# Nanobody design against UPF0122 protein GX666_00490

The nanobody covers a largely helical surface of UPF0122 protein GX666_00490, from Bacillota, where leucines and aromatic rings lie among charged side chains. All structures are predicted, and every change in binding is a model's assessment of them, not a measurement.

Target sequence, possibly a single domain: MIKDIVRLNSLYDYYGKLLTENQSRSFYYYYRLDYTLSEIAEEIGISKQGVSENLKRAVKELERFEENLLLKNKSNRIKELIGIIKDDLYEACSDNKDIIILLDEIVEELDA

Starting nanobody, the first lead: EVQLVESGGGLVQAGGSLRLSCVASGISIAFNLLAWYRQPPGNERDWVATIVGDGYVDADSVKGRFTVSRDNAKNTLYLQMNSLEPEDTATYYCWDRERDIWGQGTLVTVSS

Here is the predicted structure of the unmutated complex.
Amino acid sequence: MIKDIVRLNSLYDYYGKLLTENQSRSFYYYYRLDYTLSEIAEEIGISKQGVSENLKRAVKELERFEENLLLKNKSNRIKELIGIIKDDLYEACSDNKDIIILLDEIVEELDA
Amino acid sequence: EVQLVESGGGLVQAGGSLRLSCVASGISIAFNLLAWYRQPPGNERDWVATIVGDGYVDADSVKGRFTVSRDNAKNTLYLQMNSLEPEDTATYYCWDRERDIWGQGTLVTVSS
């Protein structure tokens, strides 16, 4: 449950703009803002069942996007490689401050 | 300066085909998430299809009729549109996720 929420929100960070407006709003209210289905229904102006269908579709689409585009998987792999590079730099080079700063900036861009 | 420029729009009869181009300058598109969107007259901009590296997904509304490809040597994204229907009438935009930039759009009109 909590692991699913973290996973789904990570996928939304990568792919949220590919969702329809209703899917994206329903997802955001439910998974990011912790609204109930009834609260979302009032906010968006649709039935509670419509919100539930929007959420199911949004989750299915986010998972389909990752299965085919692999942005989350690739981002995680790049962060792992950056970590290895940083470790090697600490061992091989006493003056690596500028390079470490750049590597940290790359990680920040991947999380943005 | 980073720019995306769409071209290839025009008037086409239902059942016809059209190929749109999006030429990027000031940026390499080889690894970016690139997408086509369309905005029907008087409506909101809708996602059409996305490409990242070798990965590809499209919207249900165009499934099986449109193909996205990329020519890295020409720094160009393509949208091949087949079996066009009047409902495909829209201004088509390319979009780069990393910089959140859009082209100016190219109009496609499908006559019945």

Numbering is sequential along each chain rather than by an antibody scheme. All edits are to the binder, and each mutant is built from and compared with the current lead.

## 1. Positions 55, 57 and 95

Glycine 55 to aspartate, valine 57 to leucine and tryptophan 95 to isoleucine together have a negative predicted effect. In the current lead, CDR2's Val57 nestles against target Phe65, Asn68 and Leu69, and CDR3's Trp95 against target Lys17. The mutant has no reliable pose, so its contacts are unknown.

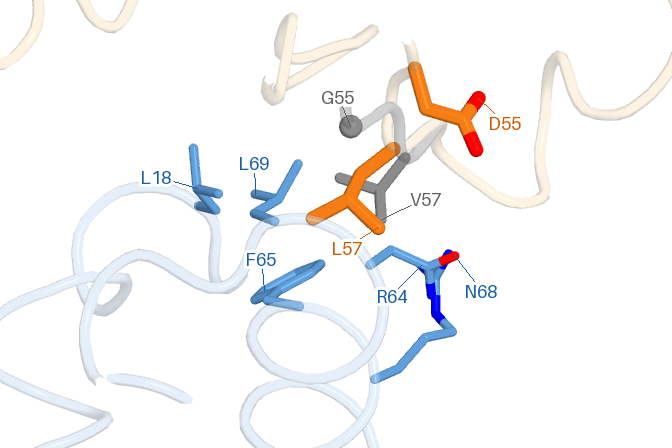
Valine 57 to leucine and glycine 55 to aspartate, overlaid on the earlier pose near target Phe65, Asn68 and Leu69, with old side chains gray, new ones orange and target residues blue. Here and below, any dashes link polar atoms that lie close in one sampled model; only those that persist from model to model count as bonds in the text.

## 2. Positions 50 and 97

Threonine 50 to histidine with arginine 97 to phenylalanine is expected to hurt. Binder Thr50 rests on target Leu18, while Arg97 hydrogen-bonds to the target backbone at Asp13 and Tyr14. Phenylalanine's ring cannot supply those bonds, which may contribute to the uncertain pose.

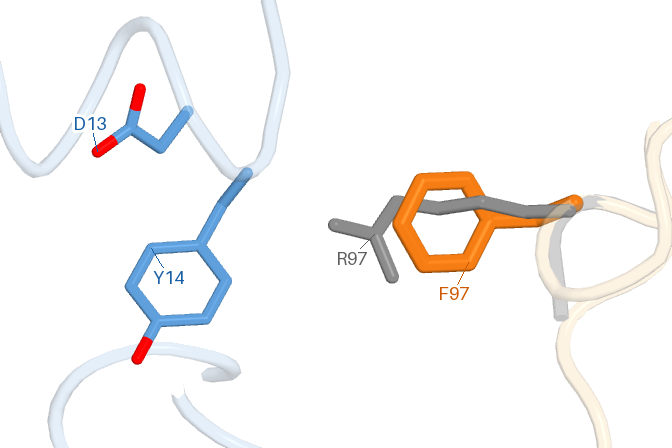
Arginine 97 to phenylalanine, overlaid on the earlier pose beside target Asp13 and Tyr14.

## 3. Positions 52 and 58

Valine 52 to tyrosine with aspartate 58 to tyrosine is superior by the score and becomes the current lead. Binder Tyr52 keeps valine's contacts with target Leu69 and Leu71 and also reaches Lys74, plausibly a gain from the longer ring. Position 58 retains its backbone hydrogen bond to target Arg64. Binder Thr50 now meets target Leu69, and Arg97 meets Leu71.

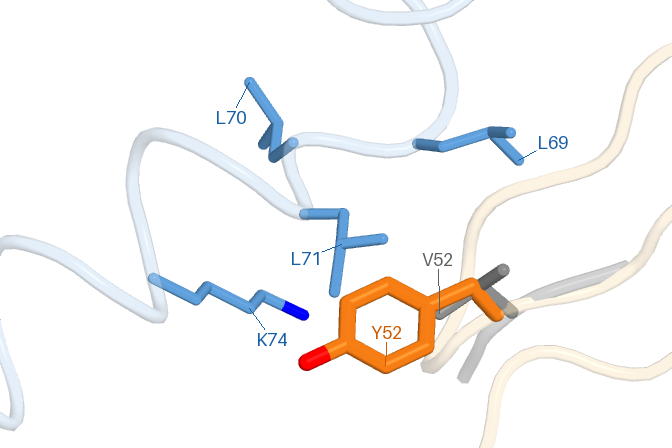
Valine 52 to tyrosine, with target Leu69, Leu71 and Lys74.

## 4. Positions 33, 58, 97 and 100

The predicted effect is negative for leucine 33 to methionine, tyrosine 58 to phenylalanine, arginine 97 to tryptophan and aspartate 100 to asparagine. Binder Met33 gains packing on target Leu71, Phe58 keeps the backbone bond, and Trp97 retains target Tyr14 and Leu71 while adding Lys17. Neutral Asn100, however, gives up the salt bridge to target Lys17, a loss that may outweigh those gains.

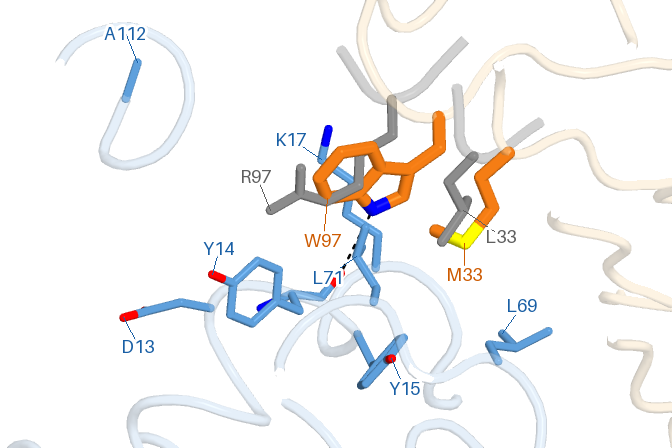
Arginine 97 to tryptophan and leucine 33 to methionine, near target Tyr14, Lys17 and Leu71.

## 5. Positions 53 and 98

Glycine 53 to leucine with glutamate 98 to arginine is far inferior by the score, with no dependable pose. Arginine should relieve the like-charge pairing of binder Glu98 with target Glu109. The trouble may instead be leucine's bulk in CDR2, where Gly53 grazes target Lys74.

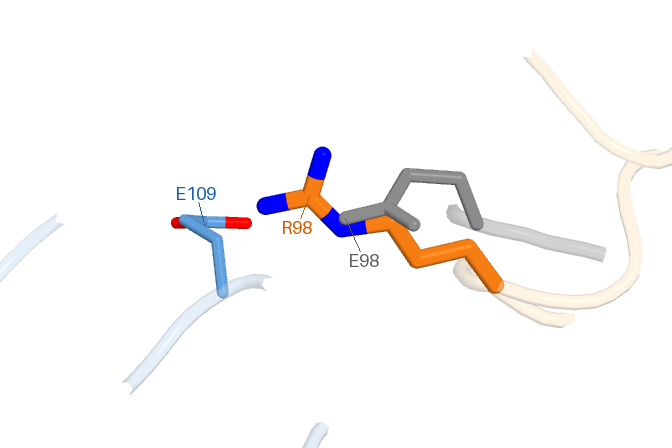
Glutamate 98 to arginine, overlaid on the earlier pose beside target Glu109.

## 6. Positions 52, 56 and 98

Tyrosine 52 to isoleucine, tyrosine 56 to serine and glutamate 98 to asparagine are expected to hurt greatly. The model cannot place this mutant confidently. Binder Tyr56 only brushes target Asn68 and Leu69, so losing the well-packed Tyr52 ring seems the likelier cost.

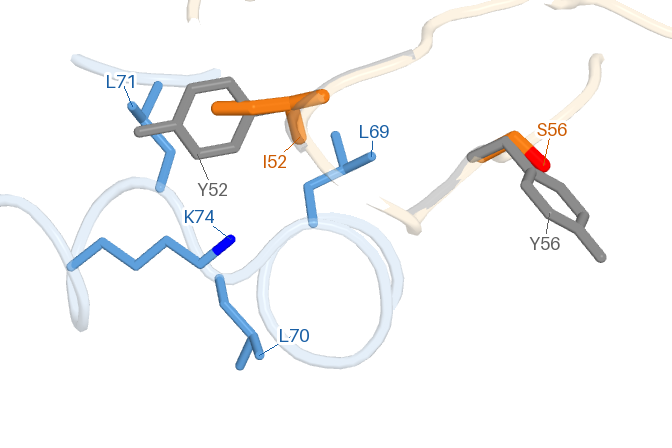
Tyrosine 52 to isoleucine and tyrosine 56 to serine, overlaid on the earlier pose near target Leu69, Leu71 and Lys74.

## 7. Positions 28, 52, 56 and 98

Serine 28 to threonine, tyrosine 52 to lysine, tyrosine 56 to threonine and glutamate 98 to tyrosine have a strongly negative predicted effect. The pose is unresolved, but binder Lys52 would bring positive charge toward two target leucines and Lys74, probably a poor match.

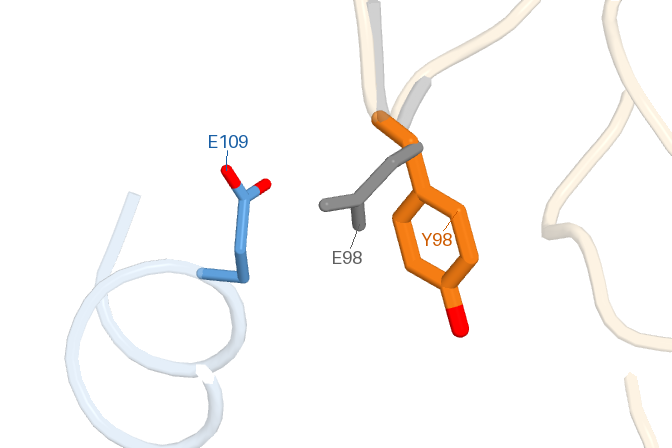
Glutamate 98 to tyrosine, overlaid on the earlier pose beside target Glu109.

## 8. Positions 56, 58 and 97

With tyrosine 56 to proline, tyrosine 58 to leucine and arginine 97 to histidine, the mutant is markedly inferior by the score. No credible pose emerges. Proline could distort CDR2, and histidine may be too short to copy arginine's bond to the target Tyr14 backbone.

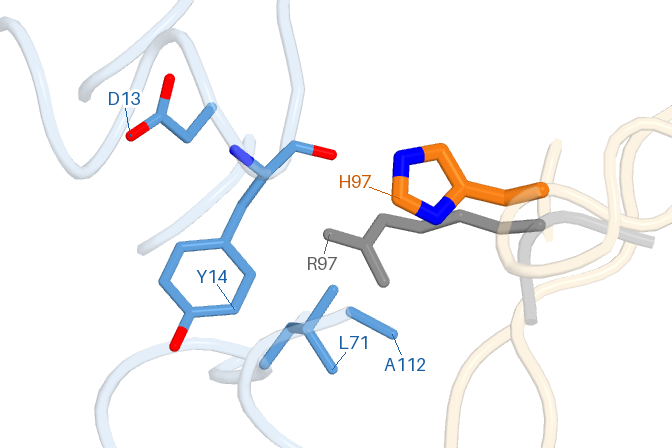
Arginine 97 to histidine, overlaid on the earlier pose near target Tyr14 and Leu71.

## 9. Positions 53, 56, 58 and 97

Glycine 53 to threonine, tyrosine 56 to leucine, tyrosine 58 to phenylalanine and arginine 97 to glutamine are expected to hurt badly. Binder Phe58 is compatible with a defined pose in mutant 4, so the uncertain placement here may stem from filling position 53 or shortening the side chain against target Tyr14 and Leu71.

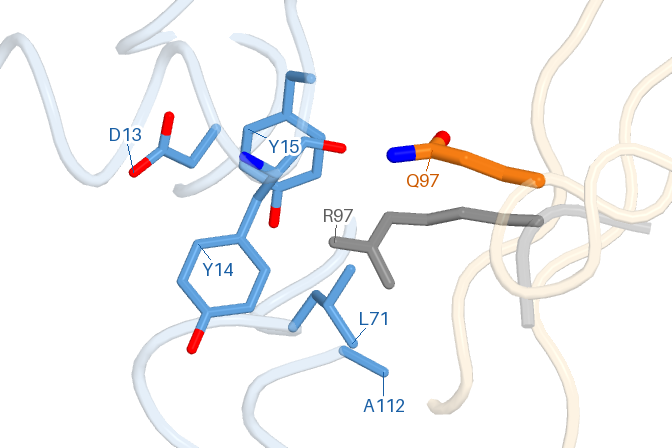
Arginine 97 to glutamine, overlaid on the earlier pose near target Tyr14 and Leu71.

## 10. Positions 52, 56, 95 and 97

The predicted effect of tyrosine 52 to isoleucine, tyrosine 56 to asparagine, tryptophan 95 to tyrosine and arginine 97 to tryptophan is sharply negative. This set alters the binder's packing partners for target Tyr14, Lys17, Leu69 and Leu71 at once. Without a trustworthy pose, the costs cannot be separated.

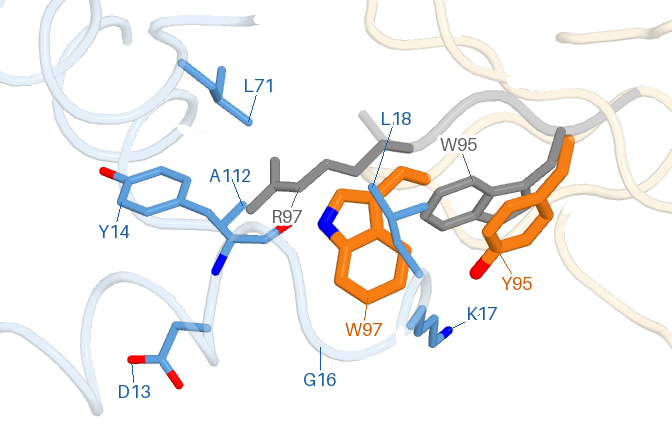
Arginine 97 to tryptophan and tryptophan 95 to tyrosine, overlaid on the earlier pose near target Tyr14 and Lys17.

## 11. Positions 55, 56 and 98

Glycine 55 to asparagine, tyrosine 56 to threonine and glutamate 98 to lysine are expected to help, and all enter the current lead. Where glycine only skims the surface, binder Asn55 lies against target Leu69 and hydrogen-bonds to its backbone. Thr56 remains peripheral. Binder Lys98 makes little contact with target Glu109, but probably removes a repulsion.

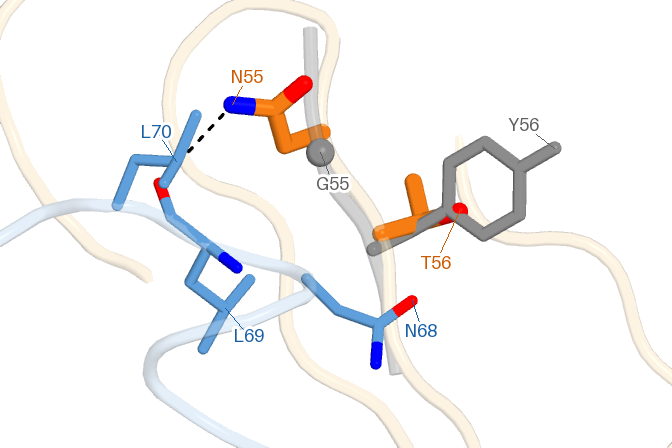
Glycine 55 to asparagine and tyrosine 56 to threonine, beside target Asn68, Leu69 and Leu70.

## 12. Positions 28, 50, 55 and 99

Serine 28 to threonine, threonine 50 to isoleucine, asparagine 55 to glycine and arginine 99 to glycine have a positive predicted effect, and this mutant becomes the current lead. Binder Thr50 packs only against target Leu69, whereas nonpolar Ile50 spans Leu18, Phe65 and Leu69. Binder Trp95 also gains target Leu18, and Trp47 bonds to its backbone.

This fuller packing plausibly outweighs losing Asn55's contacts and Arg97's bond to target Asp13. Binder positions 28 and 99 have no lasting contact before or after.

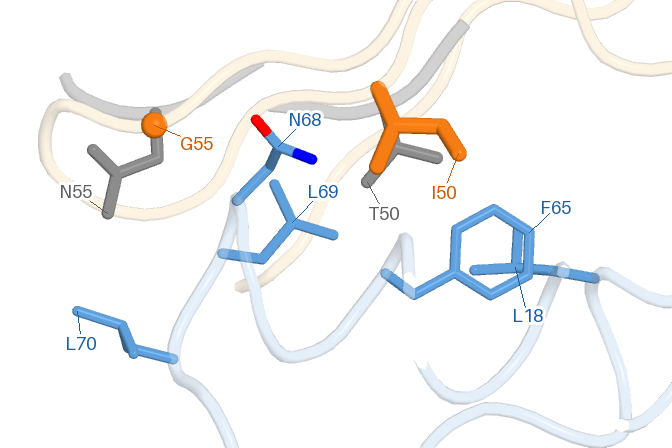
Threonine 50 to isoleucine and asparagine 55 to glycine, with target Leu18, Phe65 and Leu69.

## 13. Positions 33 and 100

Leucine 33 to tyrosine with aspartate 100 to threonine is much inferior by the score and cannot be placed reliably. CDR1's Leu33 sits against target Tyr15, where a ring may crowd. Threonine also lacks the charge for binder Asp100's salt bridge to target Lys17.

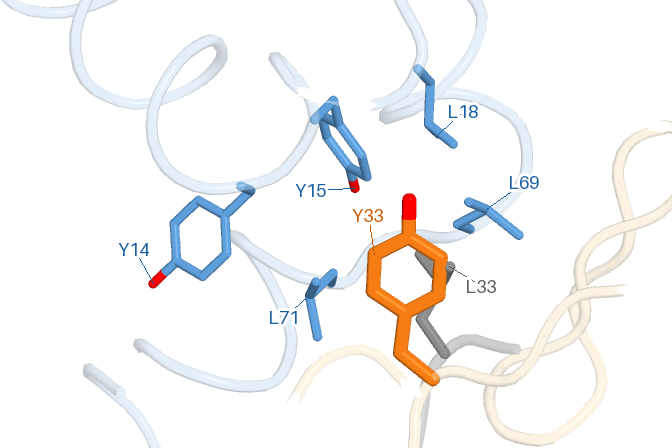
Leucine 33 to tyrosine, near target Tyr15, Leu18 and Leu71.

## 14. Positions 33, 52, 55 and 97

Leucine 33 to isoleucine, tyrosine 52 to tryptophan, glycine 55 to tyrosine and arginine 97 to serine are expected to hurt severely. The pose is doubtful. Two bulkier side chains could crowd target Leu69, while serine is probably too small to cover target Tyr14 and Leu71.

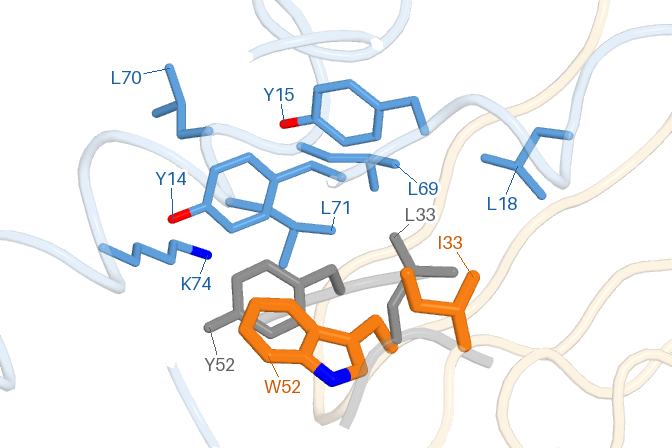
Tyrosine 52 to tryptophan and leucine 33 to isoleucine, near target Tyr15, Leu69, Leu71 and Lys74.

## 15. Positions 33, 97 and 98

Leucine 33 to valine, arginine 97 to valine and lysine 98 to tyrosine have a large negative predicted effect, with no settled pose. In the current lead, binder Lys98 forms a salt bridge with target Glu109, which tyrosine cannot make. Both valines also shorten packing side chains.

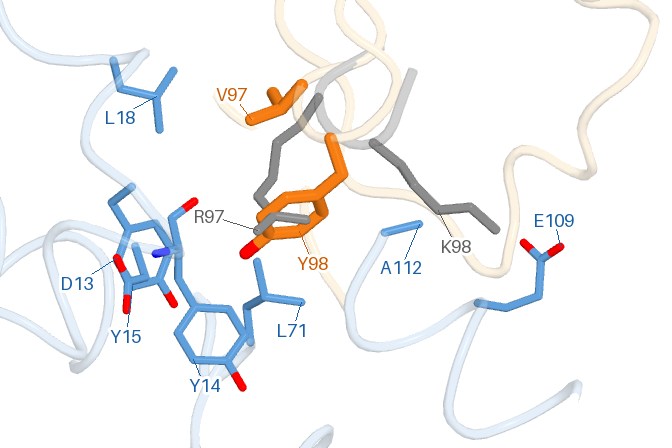
Lysine 98 to tyrosine and arginine 97 to valine, overlaid on the earlier pose near target Tyr14 and Glu109.

## 16. Positions 50, 57 and 97

Isoleucine 50 to phenylalanine, valine 57 to leucine and arginine 97 to valine are far inferior by the score. Binder Phe50 keeps isoleucine's partners, but Leu57 trades target Leu69 for Arg64, and Val97 leaves target Tyr14 and Leu71 for Lys17 and Leu18. Binder Leu33 loses target Tyr15, and Trp47 loses Leu18. A new salt bridge from binder Asp60 to target Arg64 apparently cannot compensate.

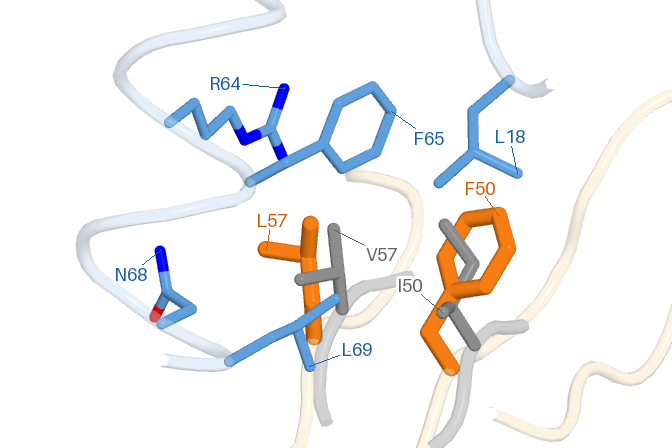
Valine 57 to leucine and isoleucine 50 to phenylalanine, with target Leu18, Arg64, Phe65 and Leu69.

## What the predictions favor

Mutant 12 is best overall, far superior to the start by the score and with a confidently predicted interface.

Final nanobody: EVQLVESGGGLVQAGGSLRLSCVASGITIAFNLLAWYRQPPGNERDWVAIIYGDGTVYADSVKGRFTVSRDNAKNTLYLQMNSLEPEDTATYYCWDRKGDIWGQGTLVTVSS

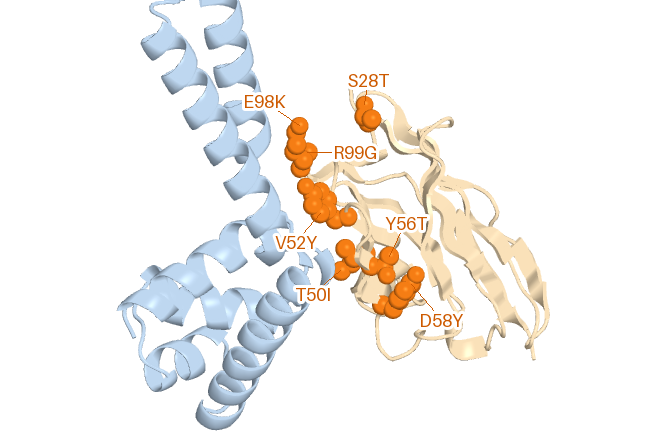
The whole final complex, with the target pale blue, the binder pale orange and side chains that differ from the start as orange spheres.

Because the edits come in groups, individual preferences are inferences. The predictions favor nonpolar cover for target Leu18, Phe65 and Leu69, shared among binder framework Trp47, Ile50 and Val57. Beside it, binder Tyr52 extends across target Leu71 to Lys74, Leu33 meets target Tyr15, and Trp95 covers target Lys17 and Leu18.

Around that core, the model favors long, hydrogen-bonding Arg97 against target Tyr14 and a backbone bond from binder position 58 to target Arg64. It also favors opposite charges: binder Asp100 for target Lys17, and binder Lys98 for target Glu109.

The changes to avoid are shortening binder Arg97, replacing Tyr52 or Trp95, neutralizing Asp100, and enlarging Gly53 or Val57. Every mutant carrying one of these is predicted to fare worse than the lead it comes from.